# Substitutions in a minibinder against a Bacteroides DUF4595 domain-containing protein

The target is a DUF4595 domain-containing protein from Bacteroides.

Target sequence: MNKKFFIAMLAFALFGMTNVMANTSKDEVVEVSSTNKVTATEYYLEAAGQSGSGLFYSIEFLDSSQRKLKIVTKRGGHVEINCHGHGIVPDDRLFYTADSWTGEIITDEINTEAFTISTSYNEGTSSSTIKYETRYYYIRER

Starting binder sequence: SLEAMVRAMLTIFEQITPLLREVERGDDAELDDEDKELVRSLYPIASRAYNELRRRRIRRARAQQ

Backbone model:
């Protein structure tokens, strides 16, 4: 009975967030702040744990000089990234849906030293056929 | 106030993330097919809006100190 309520809340969240973005300035100016320090910093992923398997087909930096991932997973799959803050770097959370044809996601920048990435997929028709996969990574500099 | 509305919207999205998992339960879900399809179509759009609004909020907080 409360299913319509949940959907109404999703629609409210979408409407509200879109409305707020339309009313705020786009002060995200040029974003190139990470690389212009002249140092050609290169990043790589260090695997630090995994639960489950078979859902993430690849997880790689889109470009090793940027902190953005290219992920390939189940088509239409939903992915959550929990970015683990440390010191003055805060925690963050990001939510993605993989392309329905290619299974690809290009993420926003991950500015934390570590993150957990999770997905699930129902291979059948009941809750007992849902598969889960979680991976834990450090982002390291060359 | 706009800031309070932003916080409320971000919180609402985080609270309804389980709705997506309900869709994934297949025949065990309490949603009918029309509702499942609506969630499937709305969630990717809502999640992109969430990510963008969250980034703007974090950037704004840094700018004020």
């Amino acid at each position: 009975m409360n299913k319509k309520f949940f959907i109404a809340m999703l629609a409210f969240a979408l409407f509200g967030m879109t409305n707020v973005m339309a009313n705020t300035s786009k002060d995200e100016v040029v974003e190139v702040s990470s690389t212009n320090k002249v140092t050609a910093t290169e990043y790589y992923l260090e695997a630090a744990g995994q639960s489950g398997s078979g859902l993430f087909y690849s997880i790689e930096f889109l470009d090793s000089s940027q902190r953005k991932l290219k992920i390939v997973t189940k088509r239409g799959g939903h992915v959550e990234i929990n970015c683990h803050g440390h010191g003055i770097v805060p925690d963050d959370r990001l939510f993605y849906t993989a392309d329905s044809w290619t299974g690809e996601i290009i993420t926003d920048e991950i500015n934390t030293e570590a993150f957990t990435i999770s997905t699930s997929y129902n291979e059948g028709t009941s809750s007992s056929t849902i598969k889960y996969e979680t991976r834990y990574y450090y982002i390291r500099e060359r | 106030s706009l800031e309070a509305m932003v916080r409320a919207m971000l919180t609402i999205f985080e609270q309804i993330t389980p709705l997506l998992r309900e869709v994934e339960r297949g025949d065990d879900a309490e949603l009918d097919d029309e509702d499942k399809e609506l969630v499937r179509s709305l969630y990717p759009i809502a999640s992109r809006a969430y990510n963008e609004l969250r980034r703007r909020r974090i950037r704004r907080a840094r700018a004020q100190q």

All structures and outcomes here come from computational prediction, and none is measured in an assay.

## Y to V at position 50

With Y to V at position 50, the predicted affinity of the binder for the target rises. In the binder's second helix, Y50 lies against target M17 and F95, whereas valine touches only F95. On the first helix, binder M5 gains contact with target M17, and binder M9 and I12 with target L14, although some other contacts lapse. Removing the bulky ring may let the target's hydrophobic helix settle more comfortably. This mutant becomes the running best.

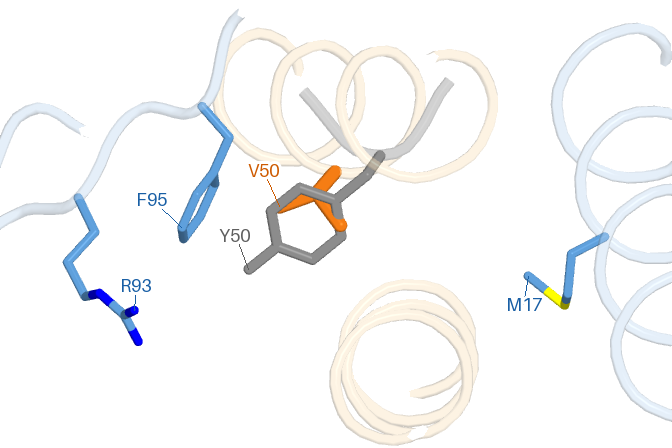
Y to V at position 50 beside target M17, R93 and F95, with the old side chain gray, the new one orange and target residues blue. In every panel, a dashed line is a polar contact in that particular model; the text goes by what most predictions agree on, which may be fewer bonds.

## F to R at position 13

With F to R at position 13, the modelled association with the target deteriorates sharply. F13, in the first helix, rests against target F95. Arginine instead forms a salt bridge with target D92 and a hydrogen bond to the backbone of target R93. Farther away, binder E24 and R25 lose their hydrogen bonds to the target. The new polar bonds apparently cannot repay these losses, and the running best keeps F13.

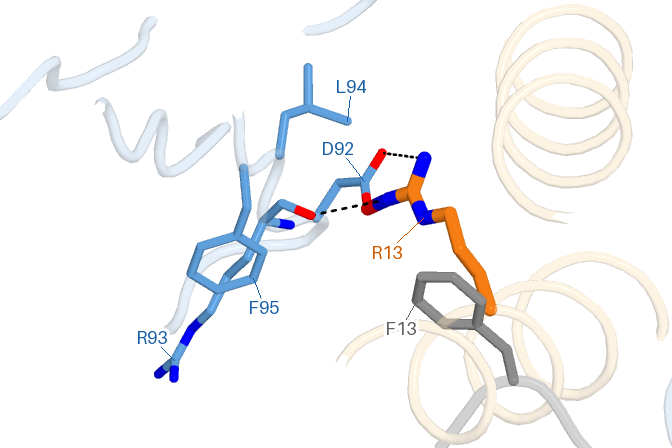
F to R at position 13, with target D92, R93, L94 and F95.

## V to H at position 6

Introduced into the running best, V to H at position 6 is a predicted improvement for binding. This first-helix valine has no consistent contact with the target, and histidine only grazes target V89, which explains little. The benefit may be indirect: binder M5, L10 and L19 gain contacts with target M21, F95 and F6, respectively, while binder E30 and P44 lose contacts. The mutant, carrying H6 and V50, becomes the running best.

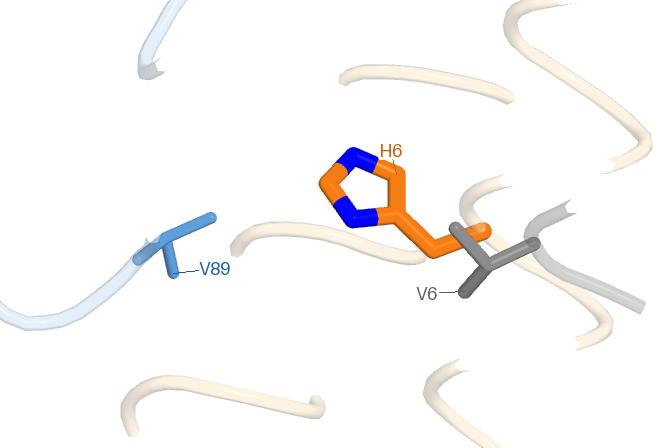
V to H at position 6, with target V89.

## S to F at position 47

The computed effect of S to F at position 47 on binding is strongly detrimental. The small serine on the second helix sits against target F95. Phenylalanine meets target N111 instead, and the binder shifts its pose, losing contacts that include binder L20 with target H78 and binder E24 with target S120. There is probably too little room for a ring beside target F95. S47 stays.

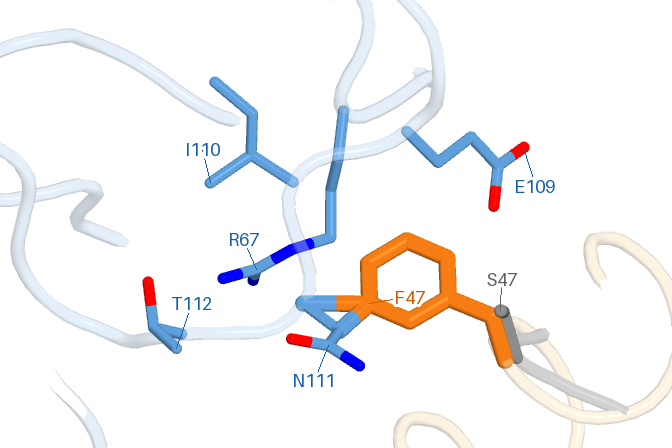
S to F at position 47, with the old binder laid onto the new pose and target R67, E109, I110, N111 and T112 drawn.

## R to L at position 59

Consider R to L at position 59, which tends to leave predicted binding alone. Late in the second helix, R59 forms a salt bridge with target E28, while leucine merely brushes target V30. The bridge from binder R55 to target D108 also disappears. These charge pairs seem dispensable, perhaps because water competes well for them. The running best is unchanged.

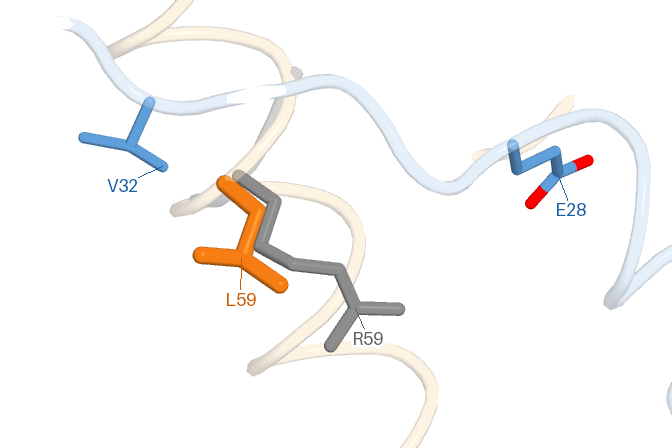
R to L at position 59, with target E28 and V32.

## P to N at position 44

With P to N at position 44, the predicted affinity stays about where it was. The proline, in the second helix, makes only glancing contact with target T97. Asparagine hydrogen-bonds to that threonine, but binder L42 and I45 lose touch with target F15. The added bond may be worth little, or may be offset by the lost packing. The substitution is not kept.

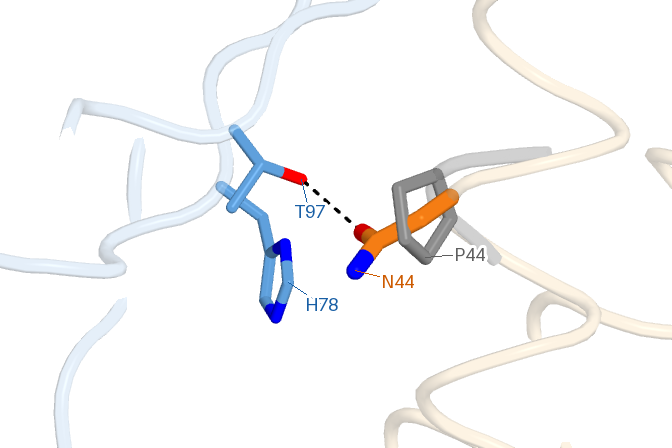
P to N at position 44, with target H78 and T97.

## P to L at position 44

With P to L at position 44, the modelled association seems to hold. Leucine, like proline, only skims target T97, so its hydrophobic side chain finds little to cover. Taken with the asparagine result, this suggests a tolerant position that contributes little to the interface. The running best retains P44.

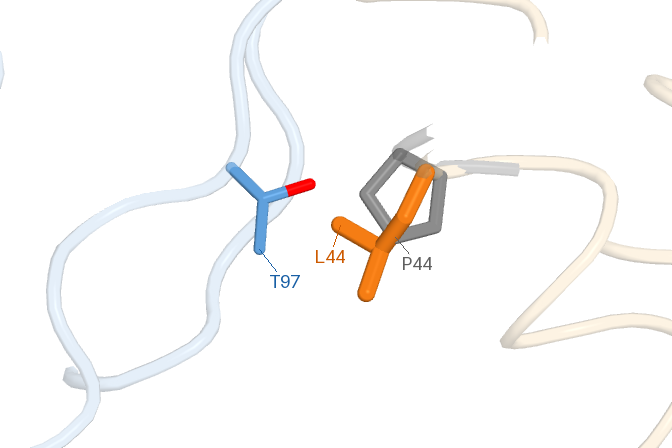
P to L at position 44, with target T97.

## I to V at position 45

In this binder, I to V at position 45 is predicted to be neutral for binding. I45, on the second helix, touches target L14 and F15. Valine, shorter by one carbon, keeps L14 but no longer reaches F15. That extra reach appears unnecessary while a branched hydrophobic residue still covers L14. I45 remains.

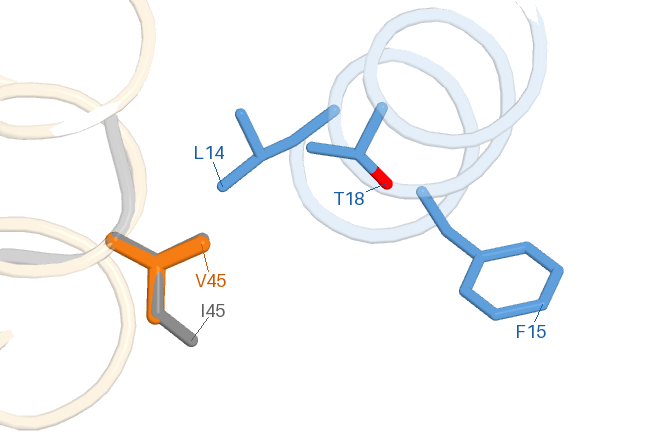
I to V at position 45, with target L14, F15 and T18.

## I to L at position 12

The computed effect of I to L at position 12 on binding is neutral. From the first helix, isoleucine contacts target A13 and L14. Leucine preserves both and adds target L10. The two isomers have the same size and similar hydrophobicity, and this surface seems to accept either shape. The substitution is not carried forward.

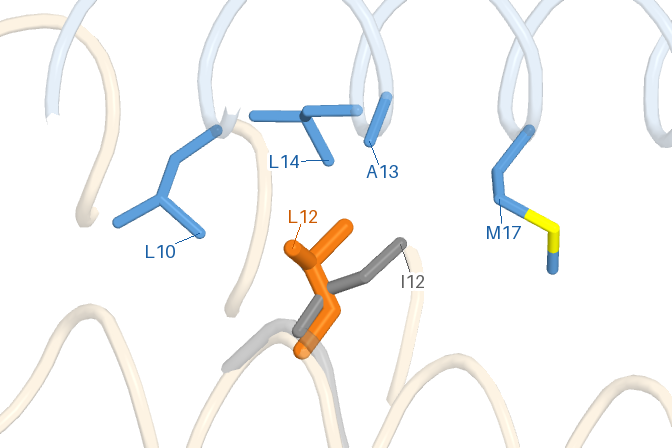
I to L at position 12, with target L10, A13, L14 and M17.

## S to A at position 47

Consider S to A at position 47, which makes little difference to predicted binding. Alanine lies against target F95 just as serine does, so the hydroxyl appears unimportant. Set beside the phenylalanine mutant, this points to small size as the requirement here. The running best keeps serine.

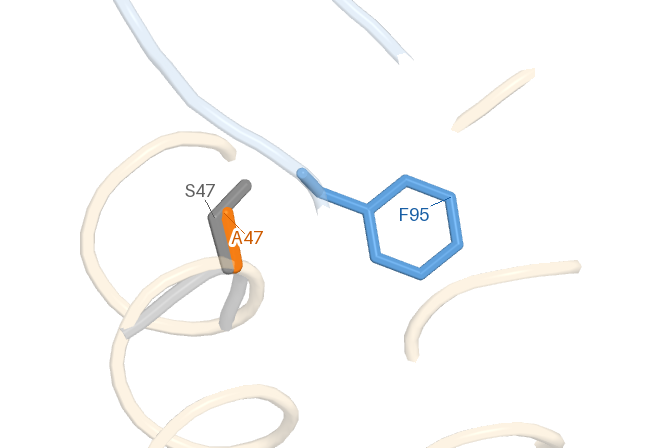
S to A at position 47, with target F95.

## R to E at position 57

With R to E at position 57, the predicted affinity is essentially unchanged. Both side chains reach from the second helix to target V89. That contact probably uses the hydrocarbon stem they share, which would explain why reversing the charge matters so little. R57 is retained.

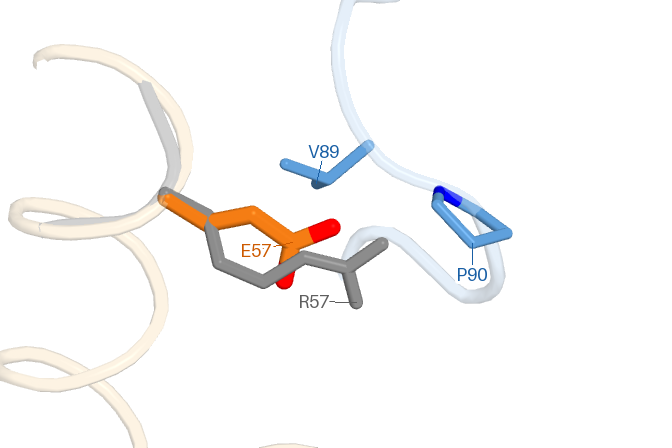
R to E at position 57, with target V89 and P90.

## R to A at position 56

With R to A at position 56, the association seems to hold in the model. This second-helix arginine hydrogen-bonds to the backbone of target M21 and leans against target M21 and S25. Alanine makes no lasting contact, while binder E30 gains a backbone hydrogen bond to target K3. Even a well-connected side chain can apparently be expendable. The running best stays as it is.

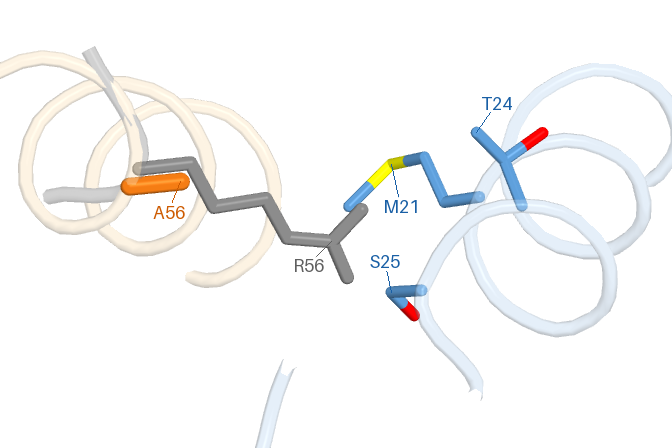
R to A at position 56, with target M21, T24 and S25.

## I to V at position 12

Introduced into the running best, I to V at position 12 is a neutral change for predicted binding. Valine gives up isoleucine's contacts with target A13 and L14 and touches target M17 instead. As with leucine, an aliphatic side chain finds a partner along the target's hydrophobic helix, suggesting that the exact fit is flexible. I12 stays.

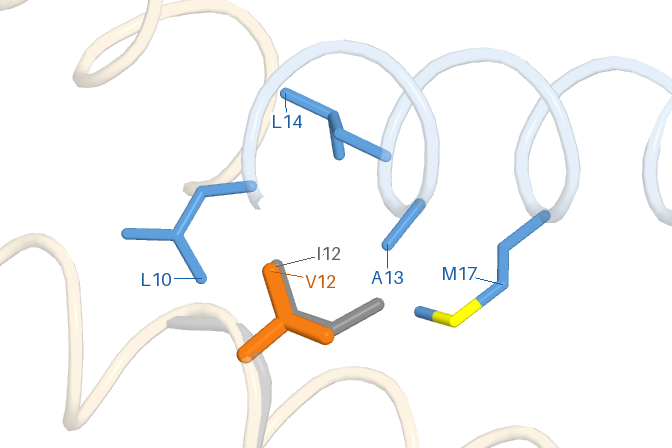
I to V at position 12, with target L10, A13, L14 and M17.

## D to L at position 28

The predicted effect of D to L at position 28 on binding is detrimental. In the loop between the binder's helices, D28 nestles against target S126 and S127 and hydrogen-bonds to both the side chain and backbone of S127. Leucine cannot make these bonds and loses contact. Binder E24 and R25 also lose hydrogen bonds, to target S120 and S127, so the aspartate probably steadies a wider polar network. D28 is kept.

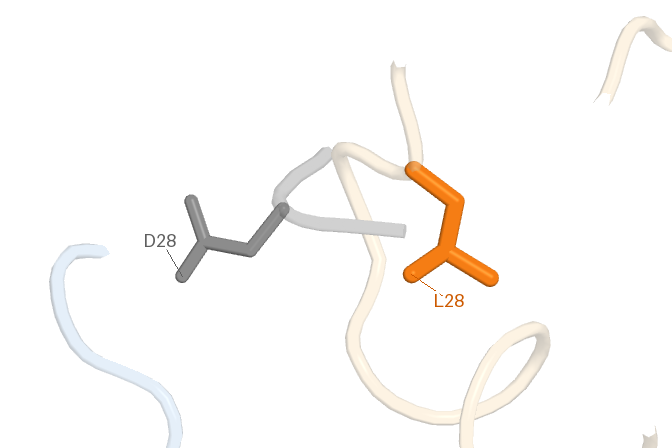
D to L at position 28, with the old binder laid onto the new pose and no target residue close enough to be drawn.

## V to S at position 39

Consider V to S at position 39, which tends to worsen predicted binding. V39, on the second helix, presses against target I7, whereas the smaller, polar serine scarcely reaches it. Binder L19 and L42 also lose contact with target F6 and F15. Valine likely helps seat the target's helix by matching one hydrophobic surface to another, and it remains in the running best.

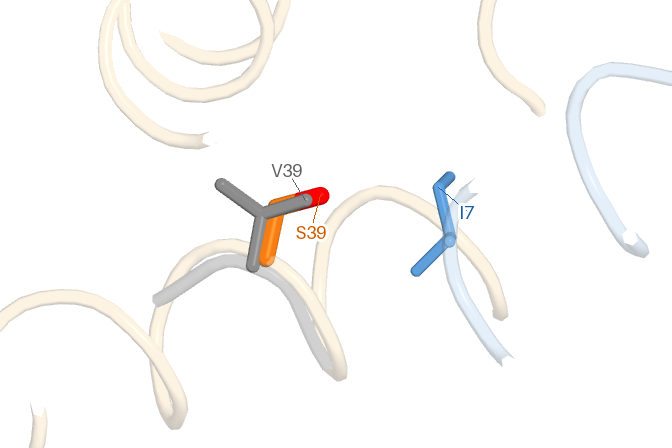
V to S at position 39, with target I7.

## E to H at position 24

With E to H at position 24, the predicted affinity falls. Near the end of the first helix, E24 hydrogen-bonds to target S120 and, through its backbone, to target N122. Histidine preserves only the backbone bond, and distant contacts of binder R57, I58 and R62 also lapse. The flexible carboxylate appears to suit the serine hydroxyl better than an imidazole ring does. E24 stays.

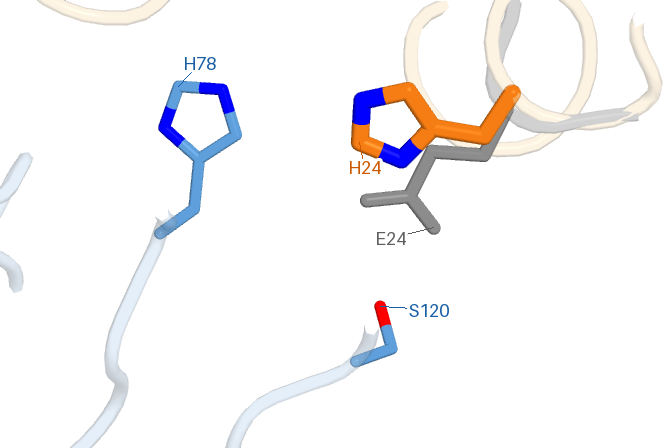
E to H at position 24, with target H78 and S120.

## Y to T at position 43

With Y to T at position 43, the modelled association stays much the same. Tyrosine on the second helix lies against target H78, and threonine maintains that contact despite its smaller size. An aromatic partner for the histidine thus seems unnecessary here. The substitution is not adopted.

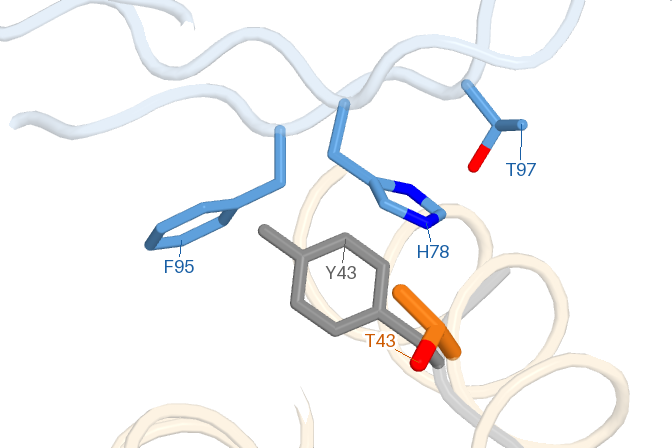
Y to T at position 43, with target H78, F95 and T97.

## L to W at position 53

Introduced into the running best, L to W at position 53 is a predicted setback for binding. L53, on the second helix, contacts target M21. Tryptophan touches both target V20 and M21, but binder M5 loses M21, and binder L42 and R57 lose target F15 and V89. The large ring may crowd the target's helix, costing more than its added surface returns. L53 is retained.

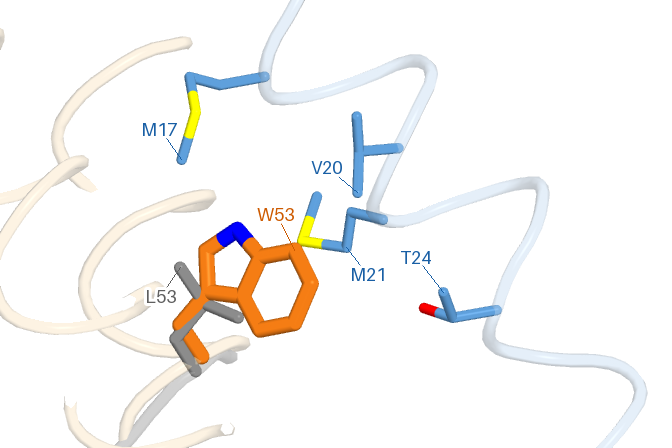
L to W at position 53, with target M17, V20, M21 and T24.

## The best design

The best design overall carries Y to V at position 50 and V to H at position 6. Its interface is modelled with confidence, and its predicted binding is far better than that of the starting binder.

Final binder sequence: SLEAMHRAMLTIFEQITPLLREVERGDDAELDDEDKELVRSLYPIASRAVNELRRRRIRRARAQQ

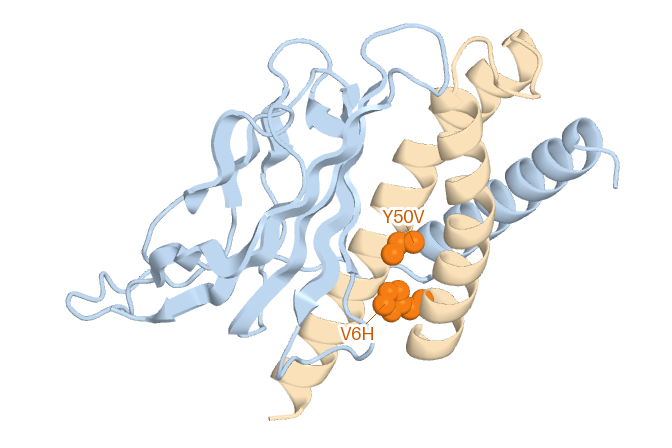
The final complex, with the target pale blue, the binder pale orange and the side chains that differ from the start shown as orange spheres.

## What this target wants from a binder

The predictions favor hydrophobic side chains of moderate size along the target helix that bears I7, L14, M17 and M21. Valine at binder position 39 and leucine at 53 suit this surface, while positions 12 and 45 accept the alternative aliphatic residues tried. Around target F95, the favored arrangement is phenylalanine at binder position 13, serine or alanine at 47, and valine rather than tyrosine at 50. Histidine is preferred to valine at binder position 6, for reasons the contacts leave unclear.

The predictions also favor a polar anchor, with binder E24 bonding to target S120 and binder D28 to target S127. Binder positions 43, 44, 56, 57 and 59 appear more forgiving. The changes to avoid are large rings at binder positions 47 and 53, arginine at 13, a small polar residue at 39, and substitutions that remove the side-chain hydrogen bonds at 24 or 28.